Engineer: The target is a metazoan peptidyl-tRNA hydrolase: MNNSSALVQYVIIRKDLINVLKWTAGAIIAQACHATAAVVHTFKDDPITVEYLKDLDSMHKIVLEIPDEESIKTLVNQLSENGIKHKLWIEKPENIPTCLVLKPYPKEEVQSYFKKLKLFKV

The starting binder is a nanobody: EVQLQASGGGLVQAGGSLRLSCAASRSILSFESTGWYRQAPGKQRELVASIRRNGFTYYPDSVKGRFAISRDNAENTVYLQMNSLKPEDTAVYYCNTFTDDAQSFWGQGTQVTVSS

In silico complex, binder last:
Amino acid sequence: MNNSSALVQYVIIRKDLINVLKWTAGAIIAQACHATAAVVHTFKDDPITVEYLKDLDSMHKIVLEIPDEESIKTLVNQLSENGIKHKLWIEKPENIPTCLVLKPYPKEEVQSYFKKLKLFKV
Amino acid sequence: EVQLQASGGGLVQAGGSLRLSCAASRSILSFESTGWYRQAPGKQRELVASIRRNGFTYYPDSVKGRFAISRDNAENTVYLQMNSLKPEDTAVYYCNTFTDDAQSFWGQGTQVTVSS
Repeated sequence: MNNSSALVQYVIIRKDLINVLKWTAGAIIAQACHATAAVVHTFKDDPITVEYLKDLDSMHKIVLEIPDEESIKTLVNQLSENGIKHKLWIEKPENIPTCLVLKPYPKEEVQSYFKKLKLFKV
Repeated sequence: EVQLQASGGGLVQAGGSLRLSCAASRSILSFESTGWYRQAPGKQRELVASIRRNGFTYYPDSVKGRFAISRDNAENTVYLQMNSLKPEDTAVYYCNTFTDDAQSFWGQGTQVTVSS
């Protein structure tokens, strides 16, 4: 178990929202904002969340893309099985998952779940 | 409800060591995480170590390499081994648990005083 002190939030966005559903950049950004606000609020008393928020000018995020709804649901199941706390944003009225955000974690604790994913690019 | 009892504080000379204990009223593995905080007079409470259910530990840079958190699941107890103590480590030390339903519980503090 390493002792890395680098705290991050992973933000996972479905690329098919752009490539297939043709959502605008603003709509995509809103998904990430929703999921991030929700996860931070839900876990506001978690000791790592408290530590992460002590420097509001240094709240690092790693934003990755994932191909589609099946892929993001599979990842969510894996995180849930391993007790990794997160928020999957379900956008209404479409009622589809759009964005997955972890609460703050030491990067090395959770990075293995994401090592096959690429940085999000438009 | 969760009851936590911290102990093991005291007076120690700089360079010395202390081991703090936090006994919990429930299994340590029933919590999402357990951790140690400290608060010196006039300062904000700060995290010094945490251990997650899966065993992953976290330390801020101020104590990394000097402090070690561990647990004994059979005794429902979490420990903080503090080595190479410095006068700036002087504080009241608190243990804390965080549950799966996002609730936080705190123990009574134990005083650690490091003299030069």

Where do they meet?

Analyst: Numbering runs sequentially along each chain, not by an antibody scheme. In the binder's CDR2, Phe56 lies against target Pro106, Glu108 and Glu109, and Tyr58 against target Leu7, Ile48, Glu51 and Pro106. Binder Arg52 forms a salt bridge with target Glu109. In CDR3, Phe98 covers the target patch around Asp46 and Pro47, while Asp100 pairs with target Lys85. All structures and effects here come from computational prediction, not measurement.

Engineer: Each trial edits the template, the best design so far. Does Phe56Ile leave binding better or worse?

Analyst: Far worse, by prediction. The ring lay across target Pro106 and two glutamates, and with isoleucine the binder has no reliable placement. A branched side chain probably cannot replace that flat surface.

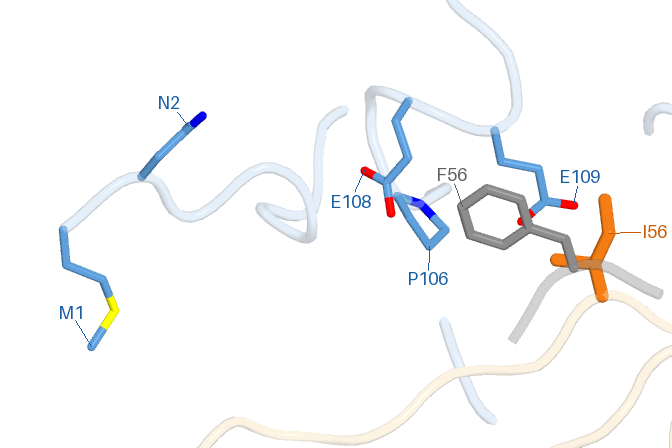
Phe56Ile near target Pro106, Glu108 and Glu109, with the old side chain gray, the new one orange and target residues blue. Only one of the repeated predictions is pictured each time, with dashes for its possible hydrogen bonds; only those that persist from model to model count as bonds in the text.

Engineer: Will Tyr58His let the binder engage more strongly?

Analyst: No, much less strongly, the prediction says. No dependable structure emerges. Histidine is smaller and more polar, likely a poor match for target Leu7 and Ile48, where tyrosine rested.

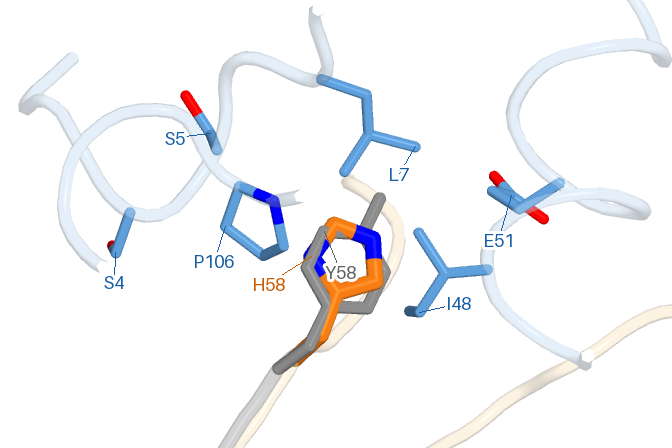
Tyr58His near target Leu7, Ile48, Glu51 and Pro106.

Engineer: Is Ser33Gln, in CDR1, an upgrade or a downgrade?

Analyst: A large predicted upgrade, and the new template. Serine only grazed target Pro47; glutamine rests against it and hydrogen-bonds to target Asp46. Binder Asn54 also gains a hydrogen bond to target Glu109. These gains apparently outweigh losses such as the contacts of framework Tyr37 and Leu47 with target Pro47.

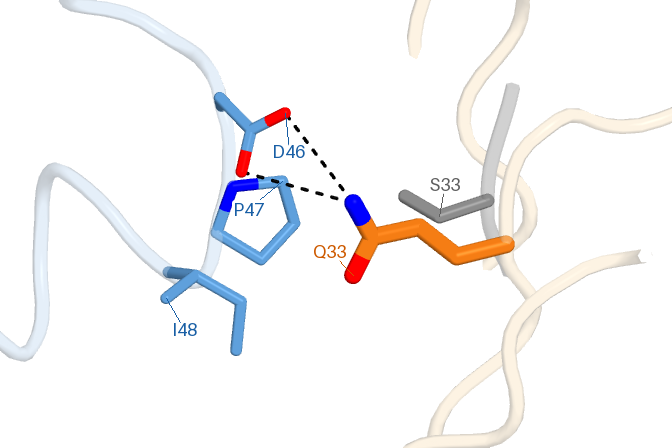
Ser33Gln near target Asp46, Pro47 and Ile48.

Engineer: How does Ser30Arg affect the thermodynamic favourability of binding?

Analyst: It is predicted to fall sharply. Neither residue at this CDR1 position touches the target steadily, so the effect seems indirect: binder Gln33 and Asn54 lose their hydrogen bonds, and binder Asp100 its salt bridge.

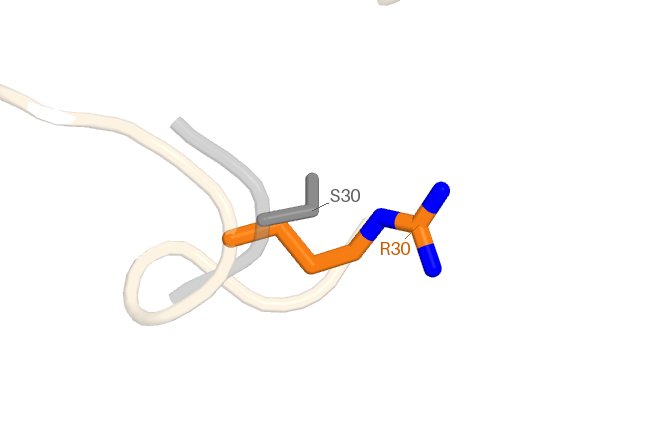
Ser30Arg, with no target residue close enough to draw.

Engineer: Tell me whether Phe56Tyr binds better or worse than the template.

Analyst: Worse, as modelled. The ring still meets target Pro106, Glu108 and Glu109, but loses the template's contact with target Asn3. The added hydroxyl may be awkward to accommodate.

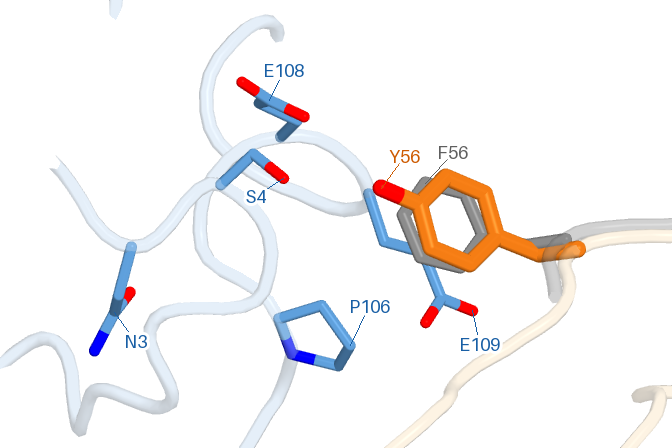
Phe56Tyr near target Asn3, Pro106, Glu108 and Glu109.

Engineer: Will Gln33Ala strengthen engagement?

Analyst: No, it is expected to weaken greatly, and the binder's position becomes uncertain. A methyl group cannot reproduce glutamine's hydrogen bond to target Asp46 and probably covers less of Pro47 beside it.

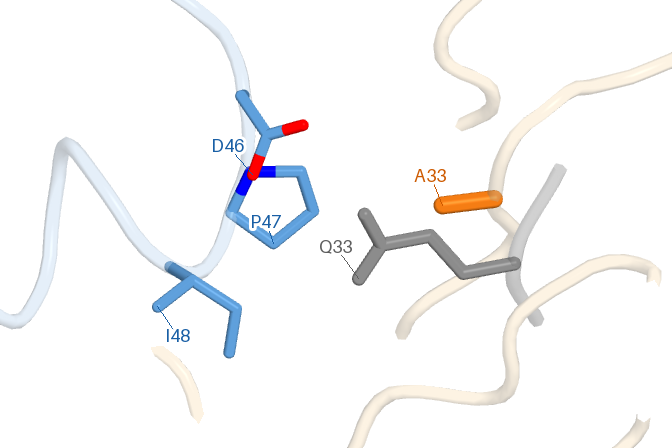
Gln33Ala near target Asp46, Pro47 and Ile48.

Engineer: Is Gln33Glu/Thr57Lys an upgrade or a downgrade?

Analyst: A large computed downgrade. Glutamate still touches target Pro47, but puts a negative charge beside target Asp46, where glutamine donated a hydrogen bond. In CDR2, threonine's bond to the target Met1 backbone goes, and lysine merely brushes target Asn3 and Ser4. Repulsion is plausible, but either edit could be responsible.

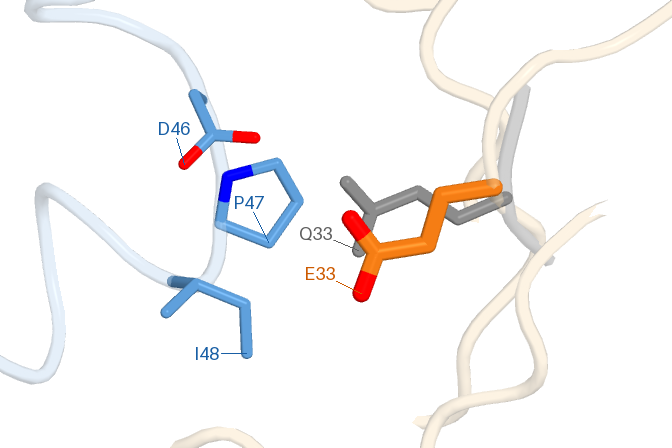
Gln33Glu near target Asp46, Pro47 and Ile48.

Engineer: What does Phe98Asn do to the favourability of binding?

Analyst: It drops steeply in the prediction, with no trustworthy arrangement of the pair. The ring spanned target Asp45, Asp46 and Pro47, a surface that a small amide probably cannot cover.

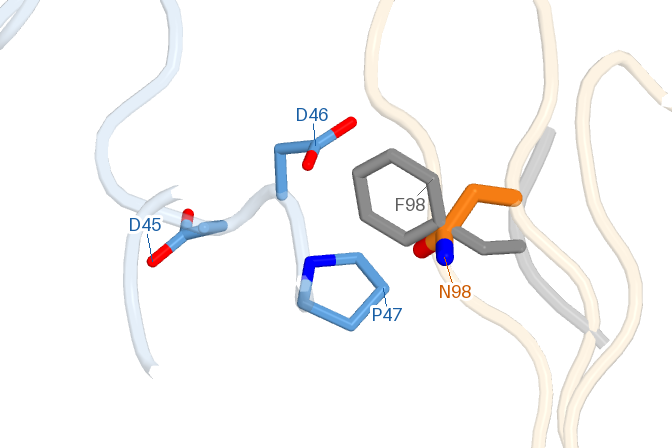
Phe98Asn near target Asp45, Asp46 and Pro47.

Engineer: Does Phe56Met/Thr57Ser leave binding better or worse?

Analyst: Far worse, as computed. The edits remove the ring on target Pro106 and trim the residue that bonded to target Met1. The new contacts are uncertain, and the two effects cannot be separated.

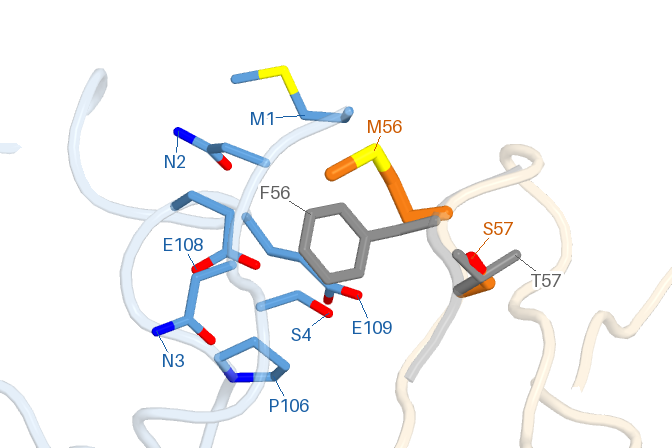
Phe56Met/Thr57Ser near target Met1, Asn3, Pro106, Glu108 and Glu109.

Engineer: With binder Gln33 in place, will Phe56Ile give stronger engagement?

Analyst: No, again far weaker by prediction, without a reliable placement. Glutamine apparently cannot compensate for losing the ring against target Asn3, Pro106, Glu108 and Glu109.

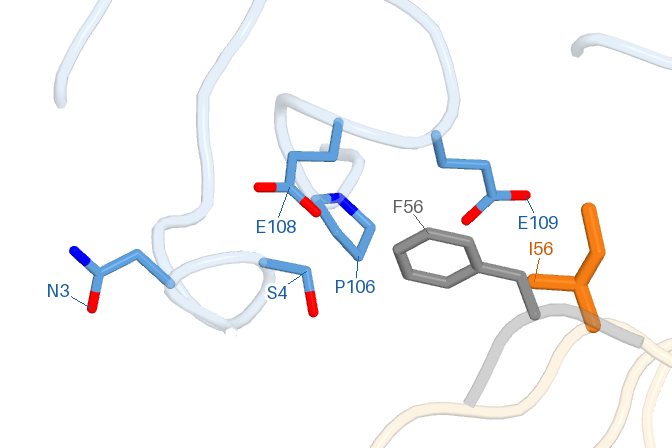
Phe56Ile near target Asn3, Pro106, Glu108 and Glu109.

Engineer: Is Tyr59Arg/Phe98Leu an upgrade or a downgrade?

Analyst: A severe predicted downgrade, leaving the complex unresolved. Two rings go together: Tyr59 in CDR2, which touched target Asn2, and binder Phe98, which covered target Asp45 to Pro47. Either loss could matter.

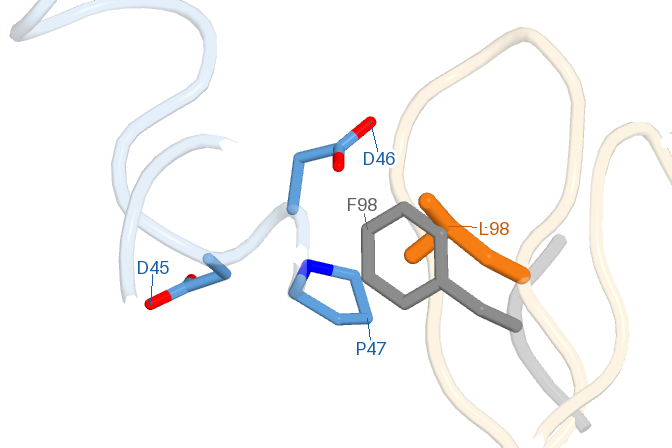
Phe98Leu near target Asp45, Asp46 and Pro47.

Engineer: How is the favourability of binding affected by Glu32Asp?

Analyst: It goes up in the prediction, and the edit joins the template. This CDR1 residue stays near the like charge of target Asp46, though a shorter side chain may ease the repulsion. Binder Tyr58 gains contact with target Pro106, binder Arg52 shifts its packing from target Glu109 to Tyr105, and binder Asn54 loses its hydrogen bond. These mixed changes don't clearly explain the gain.

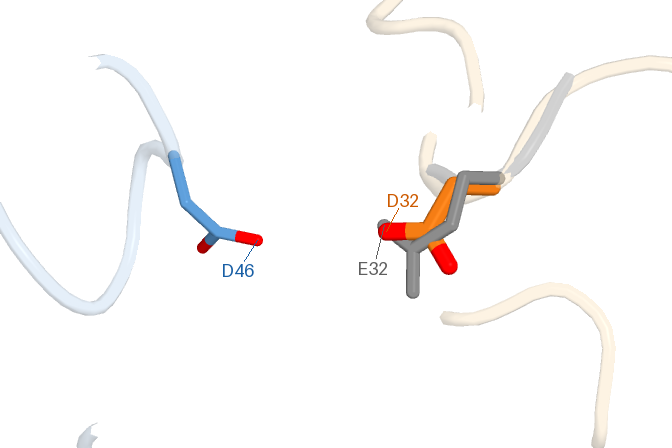
Glu32Asp near target Asp46.

Engineer: Does Arg52Thr/Phe98Arg bind better or worse than that template?

Analyst: Far worse, as modelled, with no convincing structure. Threonine cannot keep the salt bridge to target Glu109, and arginine replaces the ring on target Pro47. Offering a positive charge to target Asp45 and Asp46 does not rescue the pair.

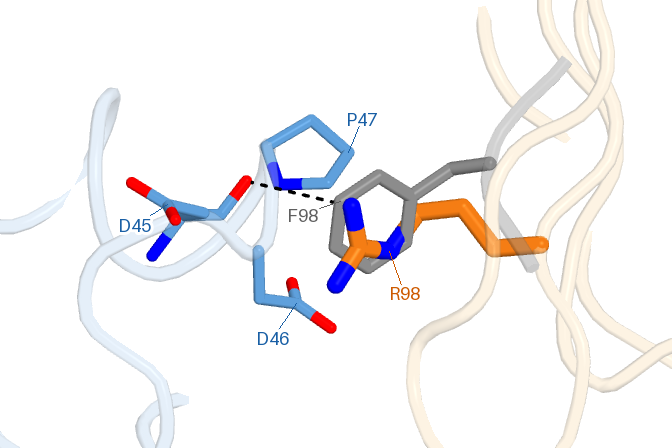
Phe98Arg near target Asp45, Asp46 and Pro47.

Engineer: Will Tyr58Leu let the binder engage more strongly?

Analyst: No, predicted engagement is much weaker and its geometry unclear. Tyrosine touched target Ser5, Leu7, Ile48 and Pro106, and hydrophobicity alone seems insufficient to replace it.

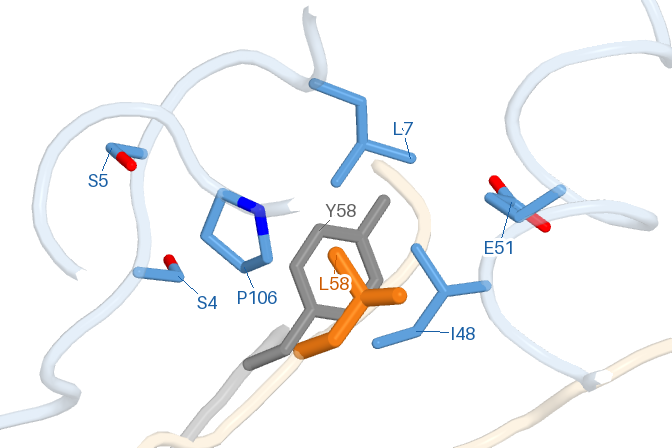
Tyr58Leu near target Ser5, Leu7, Ile48 and Pro106.

Engineer: Is Tyr58Met an upgrade or a downgrade?

Analyst: A large modelled downgrade. Methionine only skims target Leu7, Ile48 and Glu51, and binder Asp61 loses a hydrogen bond to target Ser5, though binder Asn54 regains its own. The site appears to need tyrosine's breadth.

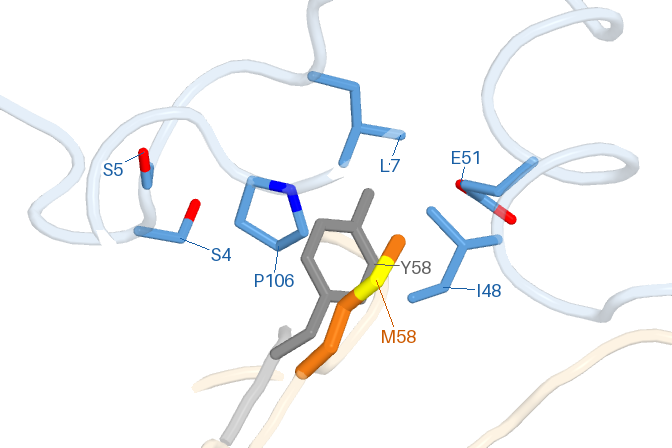
Tyr58Met near target Leu7, Ile48, Glu51 and Pro106.

Engineer: How does Thr57Arg/Phe98Tyr affect the favourability of binding?

Analyst: It is computed to rise, and both edits enter the template. Threonine hydrogen-bonded to target Asn2; arginine lies against target Asn3 and uses its own backbone to bond with target Asn3 and Ser4. Tyrosine keeps phenylalanine's contacts and adds a hydrogen bond to the target Asp46 backbone. Some bonds to target Ser5 disappear, and neither edit can be credited alone.

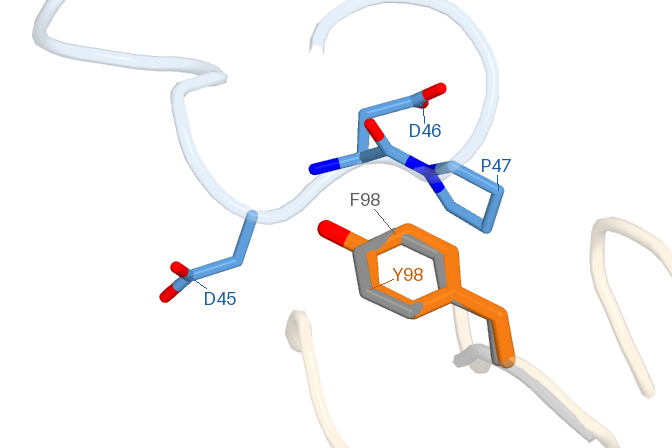
Phe98Tyr near target Asp45, Asp46 and Pro47.

Engineer: Tell me whether Ser50Phe leaves binding better or worse.

Analyst: Far worse, by prediction. This CDR2 serine scarcely reached target Ile48. Phenylalanine presses on target Ile48 and Pro106, but the binder shifts, its Arg52 leaving target Tyr105 and its Asn54 losing the bond to target Glu109. The bulk probably wedges the interface out of alignment.

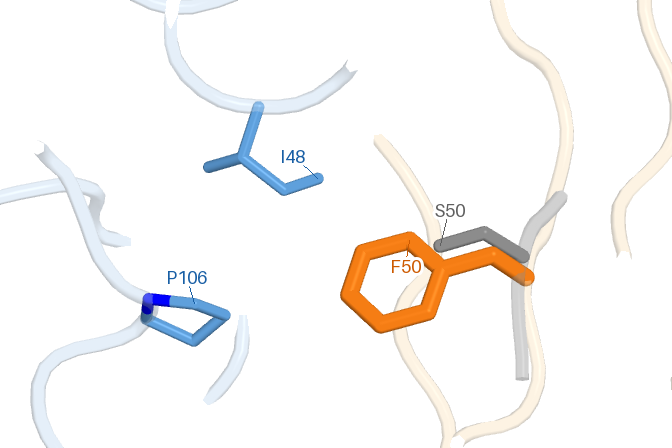
Ser50Phe near target Ile48 and Pro106.

Engineer: Will Phe56Trp/Tyr58Arg give stronger engagement?

Analyst: No, far weaker in the prediction. Tryptophan touches target Asn3 and Ser5 but abandons Pro106, Glu108 and Glu109. Arginine gains a salt bridge to target Glu51 and hydrogen bonds to target Ser4 and Ser5, but leaves target Ile48 and Pro106. The new polar contacts seemingly cannot repay the combined loss of packing.

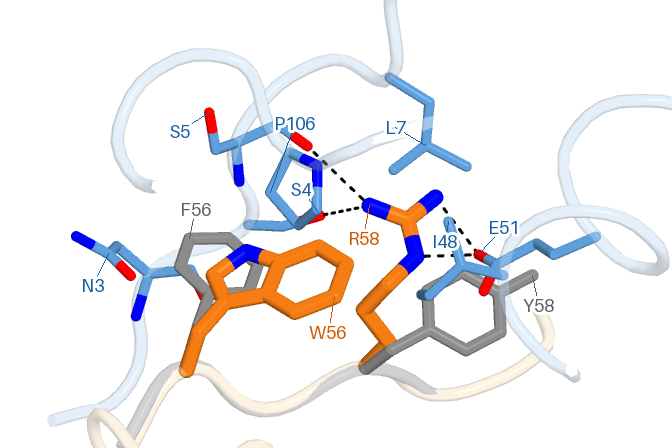
Phe56Trp/Tyr58Arg, with the old binder laid onto the new pose, near target Asn3, Ser5, Ile48, Glu51 and Pro106.

Engineer: Which design is best overall?

Analyst: Glu32Asp/Ser33Gln/Thr57Arg/Phe98Tyr, with a confidently modelled interface and far better predicted binding than the start: EVQLQASGGGLVQAGGSLRLSCAASRSILSFDQTGWYRQAPGKQRELVASIRRNGFRYYPDSVKGRFAISRDNAENTVYLQMNSLKPEDTAVYYCNTYTDDAQSFWGQGTQVTVSS

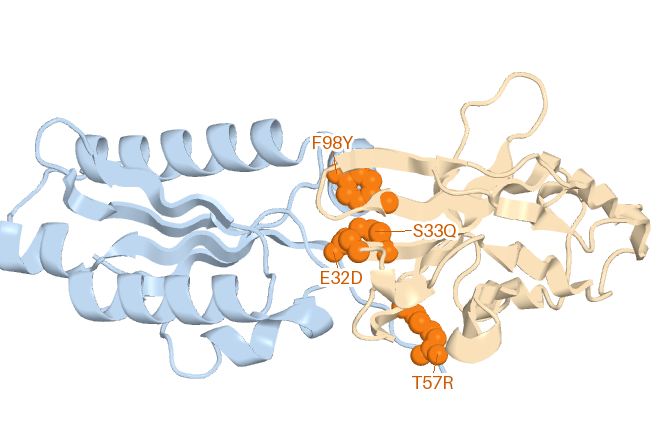
The final complex, with the target pale blue, the binder pale orange and side chains that differ from the start as orange spheres.

Engineer: What does this target want from a binder?

Analyst: The predictions favour three binder rings: Phe56 on target Pro106 and the neighbouring glutamates, Tyr58 on target Leu7 and Ile48, and tyrosine or phenylalanine at 98 over target Asp45 to Pro47. At binder 33 they favour neutral glutamine reaching target Pro47, although its bond to target Asp46 is absent from the final model. At binder 32 they prefer aspartate to glutamate.

Around these, the favoured binder keeps Arg52 and Asn54 on target Glu109, Asp100 on target Lys85, and Arg57 and Tyr59 along the target's N-terminus, with binder Arg57 supported only alongside Tyr98. The predictions argue against non-aromatic replacements for the three rings and, in the binder, against tyrosine at 56, histidine at 58, arginine at 30, a bulky ring at 50, and a tiny or, probably, acidic residue at 33.